# Mutating an antibody Fv against dihydroorotate dehydrogenase

The target was dihydroorotate dehydrogenase from Actinomycetes: MDGVELEYQRLYLPPGTDRRAAVQILTMHAEFGHWELERLRLFPDGSRRVVLRRRRRPGGLPGYLPT

The starting Fv, numbered sequentially along each chain: VH: EVQLQESGAELVRPGTSVKMSCKAAGYSFSLHFLGWVKQRPGHGLEWIGDIFHGLGLINYNEKFKGKATLTADTSSSTAYMQLSSLTSEDSALYYCARLSLSSGFGMDYWGQGTLVTVSA VL: DIVMTQSPASLSASVGETVTITCRASENINNYLTWYQQKQGKSPQLLVYNADFLGEGVPSRFSGSGSGTQFSLKINSLQPEDFGSYYCQHFGSDTSTFGTGTKLEIK

Every structure and binding outcome I describe was predicted by modelling, not measured.

## 1. VH L31→R

The mutant's predicted grip on the target loosened drastically. In CDR-H1, VH L31 had nestled against the target's L26, A30, W35, E36, L37 and L52. Arginine yielded no reliable pose, and I suspect this largely greasy patch could not accommodate a long, charged side chain. The starting design remained the current lead.

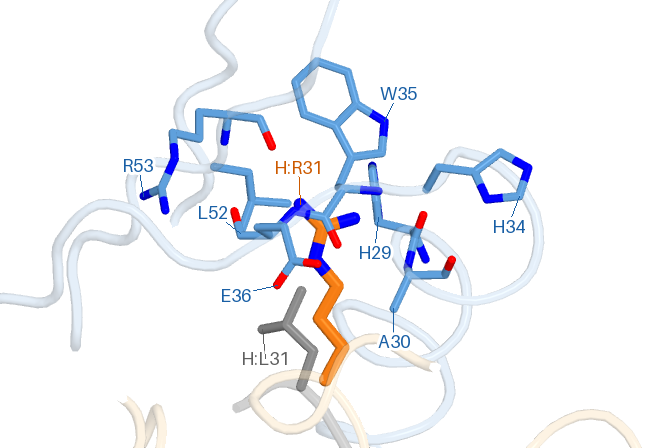
VH L31→R overlaid on the earlier pose near target A30, W35 and L52, with the old side chain gray, the new one orange and the target blue. Each close-up shows one of several predicted models, with close polar atoms joined by dashes; the discussion ignores those that don't recur across predictions.

## 2. VH S30→F/F105→M and VL F91→L/S96→G

These mutations were predicted to be very unfavorable for binding, and were dropped. VH F105 had lain against target R20 and V23, VL F91 against R19, and VH S30 against L37, while VL S96 only grazed R19. Losing both aromatic rings might have undermined the packing, but the mutant could not be placed confidently.

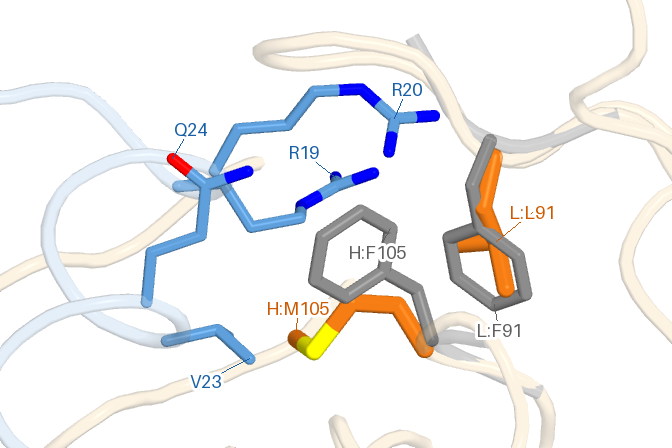
VH F105→M and VL F91→L overlaid on the earlier pose beside target R19, R20 and V23.

## 3. VH G54→A

With this mutation, the complex was expected to form more readily, and the mutant became the current lead. Glycine and alanine alike only brushed target L37 and L40, although VH D50 gained packing against target R19. The contacts explained little; perhaps alanine steadied CDR-H2 by restricting its backbone.

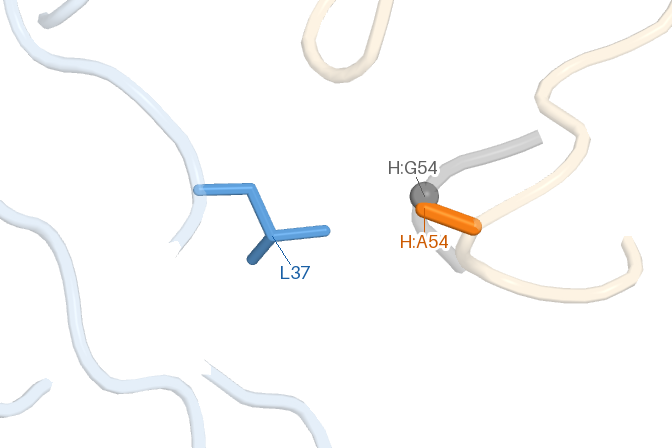
VH G54→A beside target L37.

## 4. VH F33→Y/F52→N/S102→T and VL Y32→R

I'd call this mutant a heavy loser for predicted binding, and it was discarded. The VH phenylalanines had covered the target's helix at R19, A22, V23 and L26. VH S102 had hydrogen-bonded to target E31, and VL Y32 had leaned on R20. No dependable pose emerged. Added polarity over a hydrophobic face, or arginine facing arginine, could each have hurt.

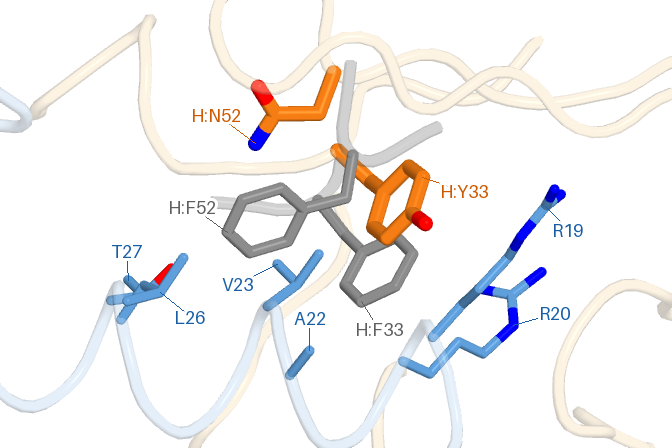
VH F33→Y/F52→N near target R19, V23 and L26.

## 5. VH S30→T and VL G92→N/S93→G

Modelled with the target, this mutant seemed a stronger binder and became the current lead. VH T30 kept serine's contact with target L37. In CDR-L3, position 92 lost its backbone hydrogen bond to target R19, and both new residues merely skimmed R20. Meanwhile VH F52 and L55 gained packing on target V23, as other contacts faded. A subtle reseating may have helped, but I couldn't credit any one mutation.

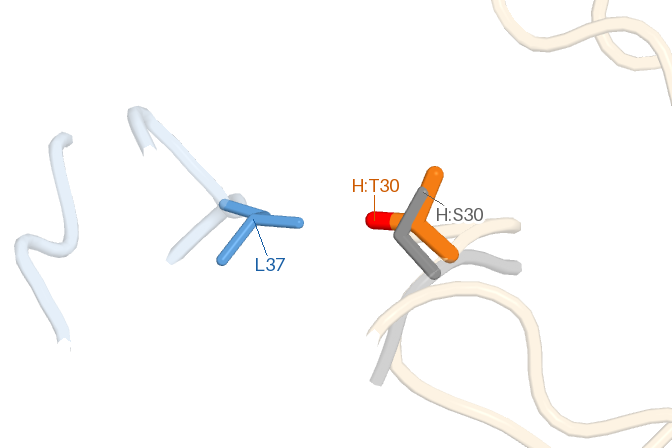
VH S30→T beside target L37.

## 6. VH L57→I

With this mutation, the binder was predicted to grip about the same, so the current lead stood. Both isomers rested against target R19, suggesting that the branching of this CDR-H2 side chain mattered little.

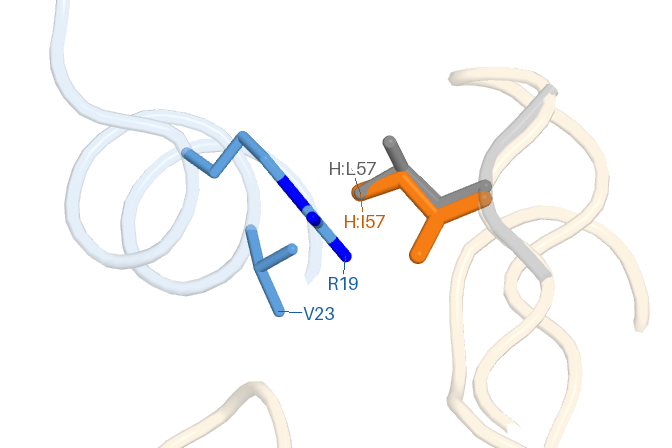
VH L57→I near target R19 and V23.

## 7. VH T30→K/L55→F/S100→T/F105→A

The computed grip loosened sharply, and the mutant was set aside without a credible pose. VH F105 had covered target R20, V23 and Q24, a span alanine could hardly match. That was only one suspect: VH L55 had packed against target A22, V23, L26 and R48, VH T30 against L37, and VH S100 lightly against E31.

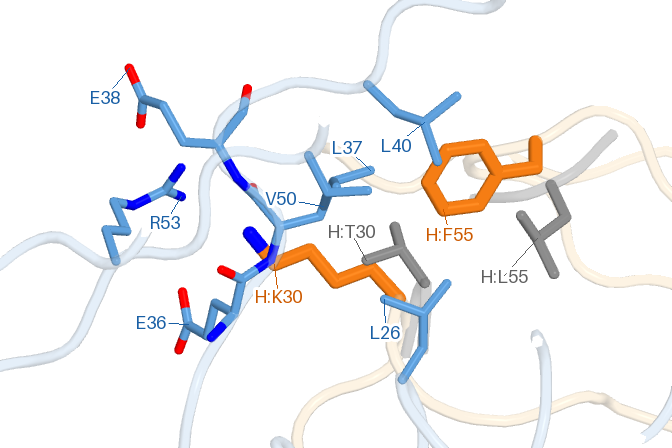
VH T30→K/L55→F overlaid on the earlier pose near target L26, L37 and L40.

## 8. VH L31→Y/F52→K/L101→Y/F105→Y

This combination was predicted to be strongly unfavorable, leaving the current lead in place. The original residues had lined the target's helix, with VH F52 on V23 and L26 and VH L101 on T27 and M28. Every replacement added a polar or charged group, and the tyrosines added bulk. Poor fit seemed plausible, though no trustworthy pose was available to check.

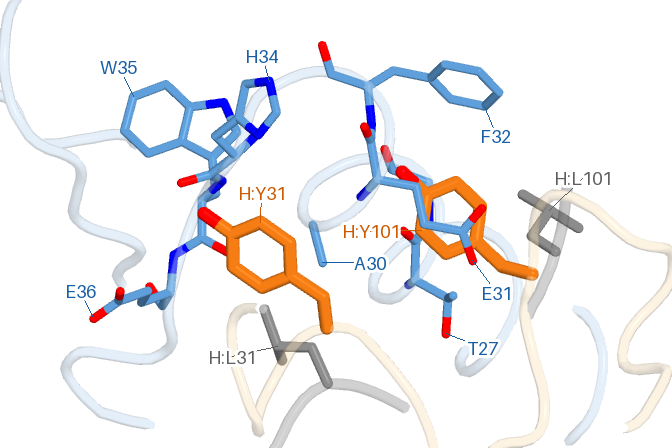
VH L31→Y/L101→Y overlaid on the earlier pose near target T27, M28, A30 and E31.

## 9. VH L55→D/L57→D/L101→H/F105→D

After these mutations, the complex was expected to form far less readily, and none was kept. Aspartate might look attractive near target R19, R20 and R48, but the old side chains had packed against those arginines and the helix around V23. With no convincing pose, I could only infer that charge was a poor substitute for hydrophobic surface.

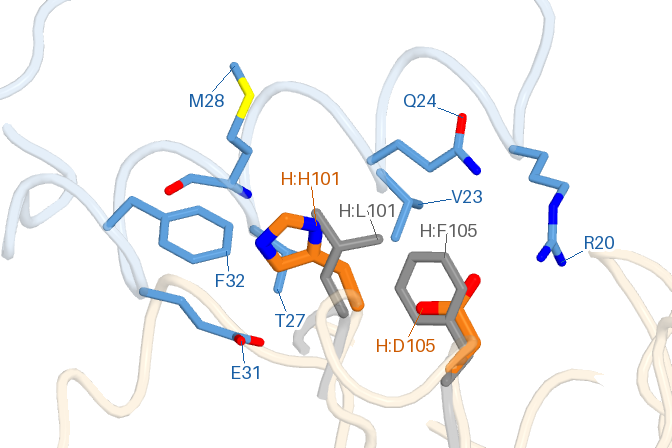
VH L101→H/F105→D overlaid on the earlier pose near target R20, V23 and M28.

## 10. VH H32→A/L55→F and VL F91→Y/G93→Y

I'd call this mutant a major loser for modelled binding, and the current lead stayed. VH A32 lost histidine's packing on target T27 and E31 and its hydrogen bond to E31. VL Y91 made no lasting contact, and VH N59 let go of target R19. There were gains too: VH F55 reached target L40, and VL Y93 packed on R20 and hydrogen-bonded to Q24. Apparently the losses outweighed them.

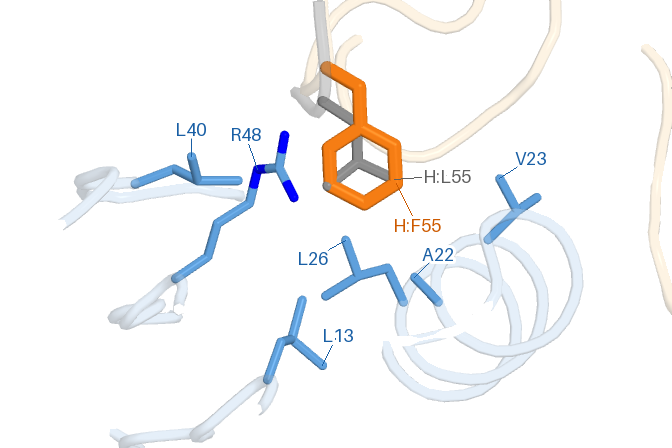
VH L55→F among target V23, L26, L40 and R48.

## 11. VH L57→I/S100→A and VL F91→R

In the modelled complex, this mutant seemed no different as a binder, and it was not adopted. VH I57 still met target R19, VH A100 still grazed E31, and VL R91 lost phenylalanine's faint touch on R20. These looked like tolerant positions by now, even though VL D94 lost its salt bridge to target R19.

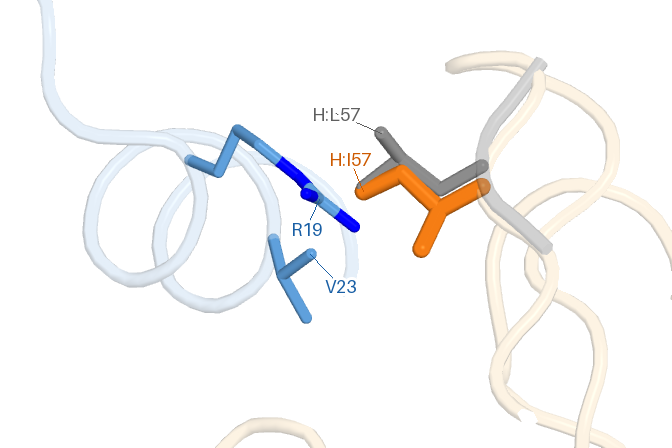
VH L57→I beside target R19 and V23.

## 12. VH G56→D/L57→I/D108→V and VL G93→Y

With these mutations, the binder was predicted to grip better, and all entered the current lead. Where glycine had hardly reached, VL Y93 lay across target R20, V23 and Q24, hydrogen-bonding to Q24 and, through its backbone, to R19. VH I57 stayed on target R19.

Neither VH 56 nor VH 108 held a steady target contact, before or after. Yet VH R98 gained a salt bridge to target E31, possibly freed by removal of VH D108's charge. The tyrosine was an appealing explanation, but it was never tested alone and had not rescued mutant 10.

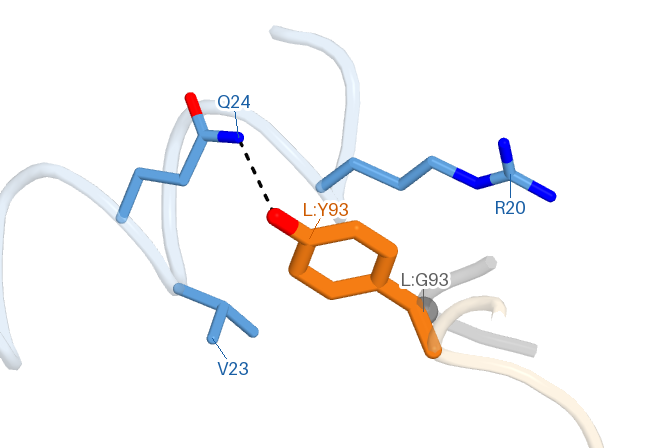
VL G93→Y against target R20, V23 and Q24.

## 13. VH L31→V/N59→M/L101→A and VL D94→N

The predicted grip neither tightened nor loosened appreciably, so the current lead held. VH V31 still touched target L26 and L37, VH A101 still touched T27, and both kept their backbone hydrogen bonds. VH M59 lost the hydrogen bond to target R19, while VL N94 traded salt bridges to R19 and R20 for a hydrogen bond to R19. Smaller aliphatic residues were apparently tolerable, at least in this combination.

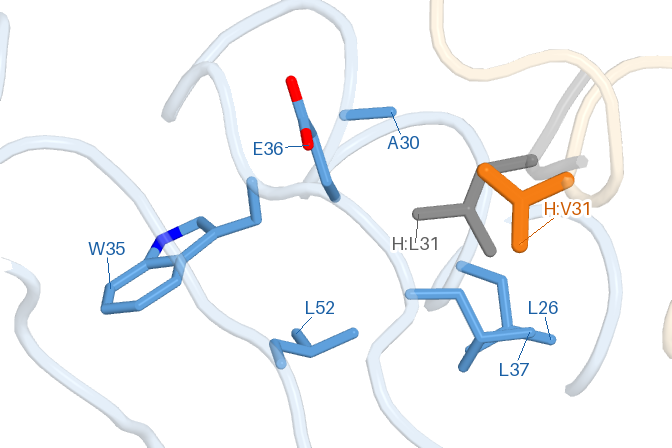
VH L31→V near target L26, A30 and L37.

## 14. VH S28→K/I57→E/S102→R

This set was computed to be highly unfavorable for binding and went no further. VH K28 lost serine's hydrogen bond to the target's W35 backbone. VH R102 bonded to the backbone of target E31, but VH H32 lost its own bond to that glutamate. VH E57 gained a salt bridge to target R19, as VH N59 released it. The new charge pair seemingly could not repay the disrupted hydrogen bonds.

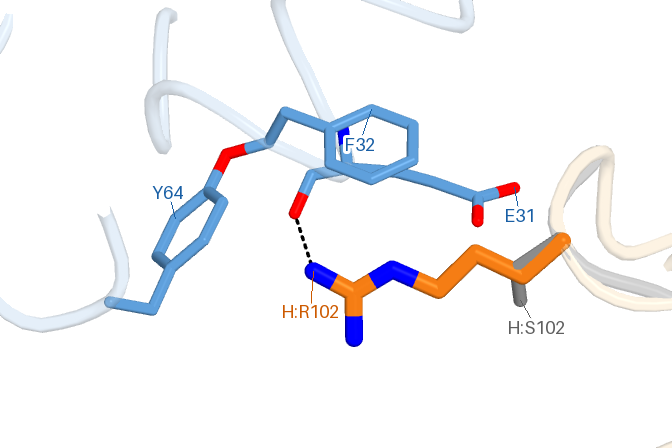
VH S102→R beside target E31 and F32.

## 15. VL N92→R

With this mutation, the complex was expected to form less readily, so asparagine stayed. By now VL N92 had a backbone hydrogen bond to target R20. Arginine held no stable contact, and neighboring VL Y93 lost its bond to target Q24. Repulsion from the target's R19 and R20 may have displaced CDR-L3.

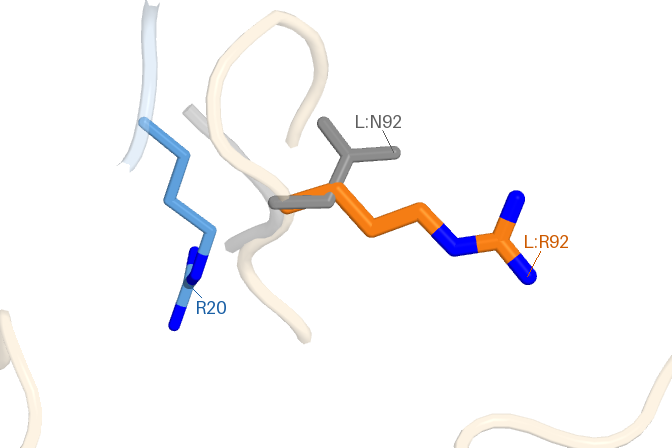
VL N92→R near target R20.

## 16. VH L55→A/S100→T and VL N92→D/Y93→T

I'd call this mutant a severe loser for predicted binding, and it was rejected. VH A55 gave up leucine's packing on target A22, V23, L26 and R48, while VH T100 still only brushed E31. VL T93 kept just the contact with target R20. VL D92 formed a salt bridge to R20, but VL D94 lost its own. Shrinking the leucine and tyrosine probably cost too much packing, though the mutations were not separated.

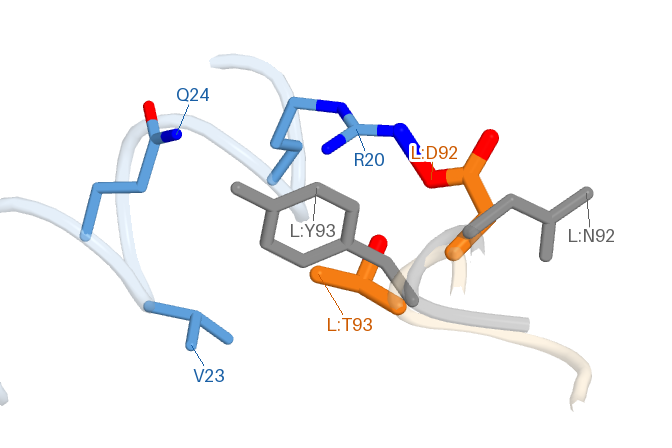
VL N92→D/Y93→T near target R20, V23 and Q24.

## What the predictions favored

The best design was mutant 12, predicted to bind far better than the start. It carried VH S30→T/G54→A/G56→D/L57→I/D108→V and VL G92→N/S93→Y: VH: EVQLQESGAELVRPGTSVKMSCKAAGYSFTLHFLGWVKQRPGHGLEWIGDIFHALDIINYNEKFKGKATLTADTSSSTAYMQLSSLTSEDSALYYCARLSLSSGFGMVYWGQGTLVTVSA VL: DIVMTQSPASLSASVGETVTITCRASENINNYLTWYQQKQGKSPQLLVYNADFLGEGVPSRFSGSGSGTQFSLKINSLQPEDFGSYYCQHFNYDTSTFGTGTKLEIK

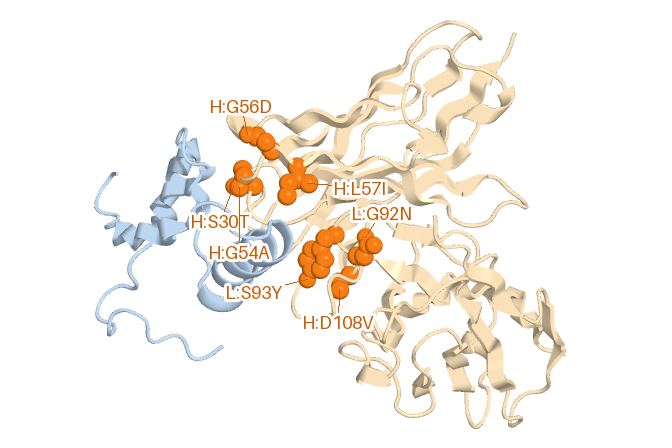
The final complex, with the target pale blue, the binder pale orange and side chains changed from the start as orange spheres.

The predictions favored hydrophobic cover along the target's helix, especially V23, L26 and T27, supplied by VH F33, F52, L55 and F105, with VL Y93 reaching Q24. VH 31 and 101 suited aliphatic residues, even smaller ones, and VH 54 preferred alanine to glycine.

Around that core, they favored polar partners: VH H32, R98 and S102 for target E31, VH S28 for the W35 backbone, and VL N92 for R20. VH N59 and VL D94 also engaged the target's arginines but looked replaceable.

On these predictions, I would avoid arginine at VH 31 or VL 92. More tentatively, since those mutations came in groups, I would avoid charging or truncating VH 52, 55 and 105, or trading established packing and hydrogen bonds for a new salt bridge.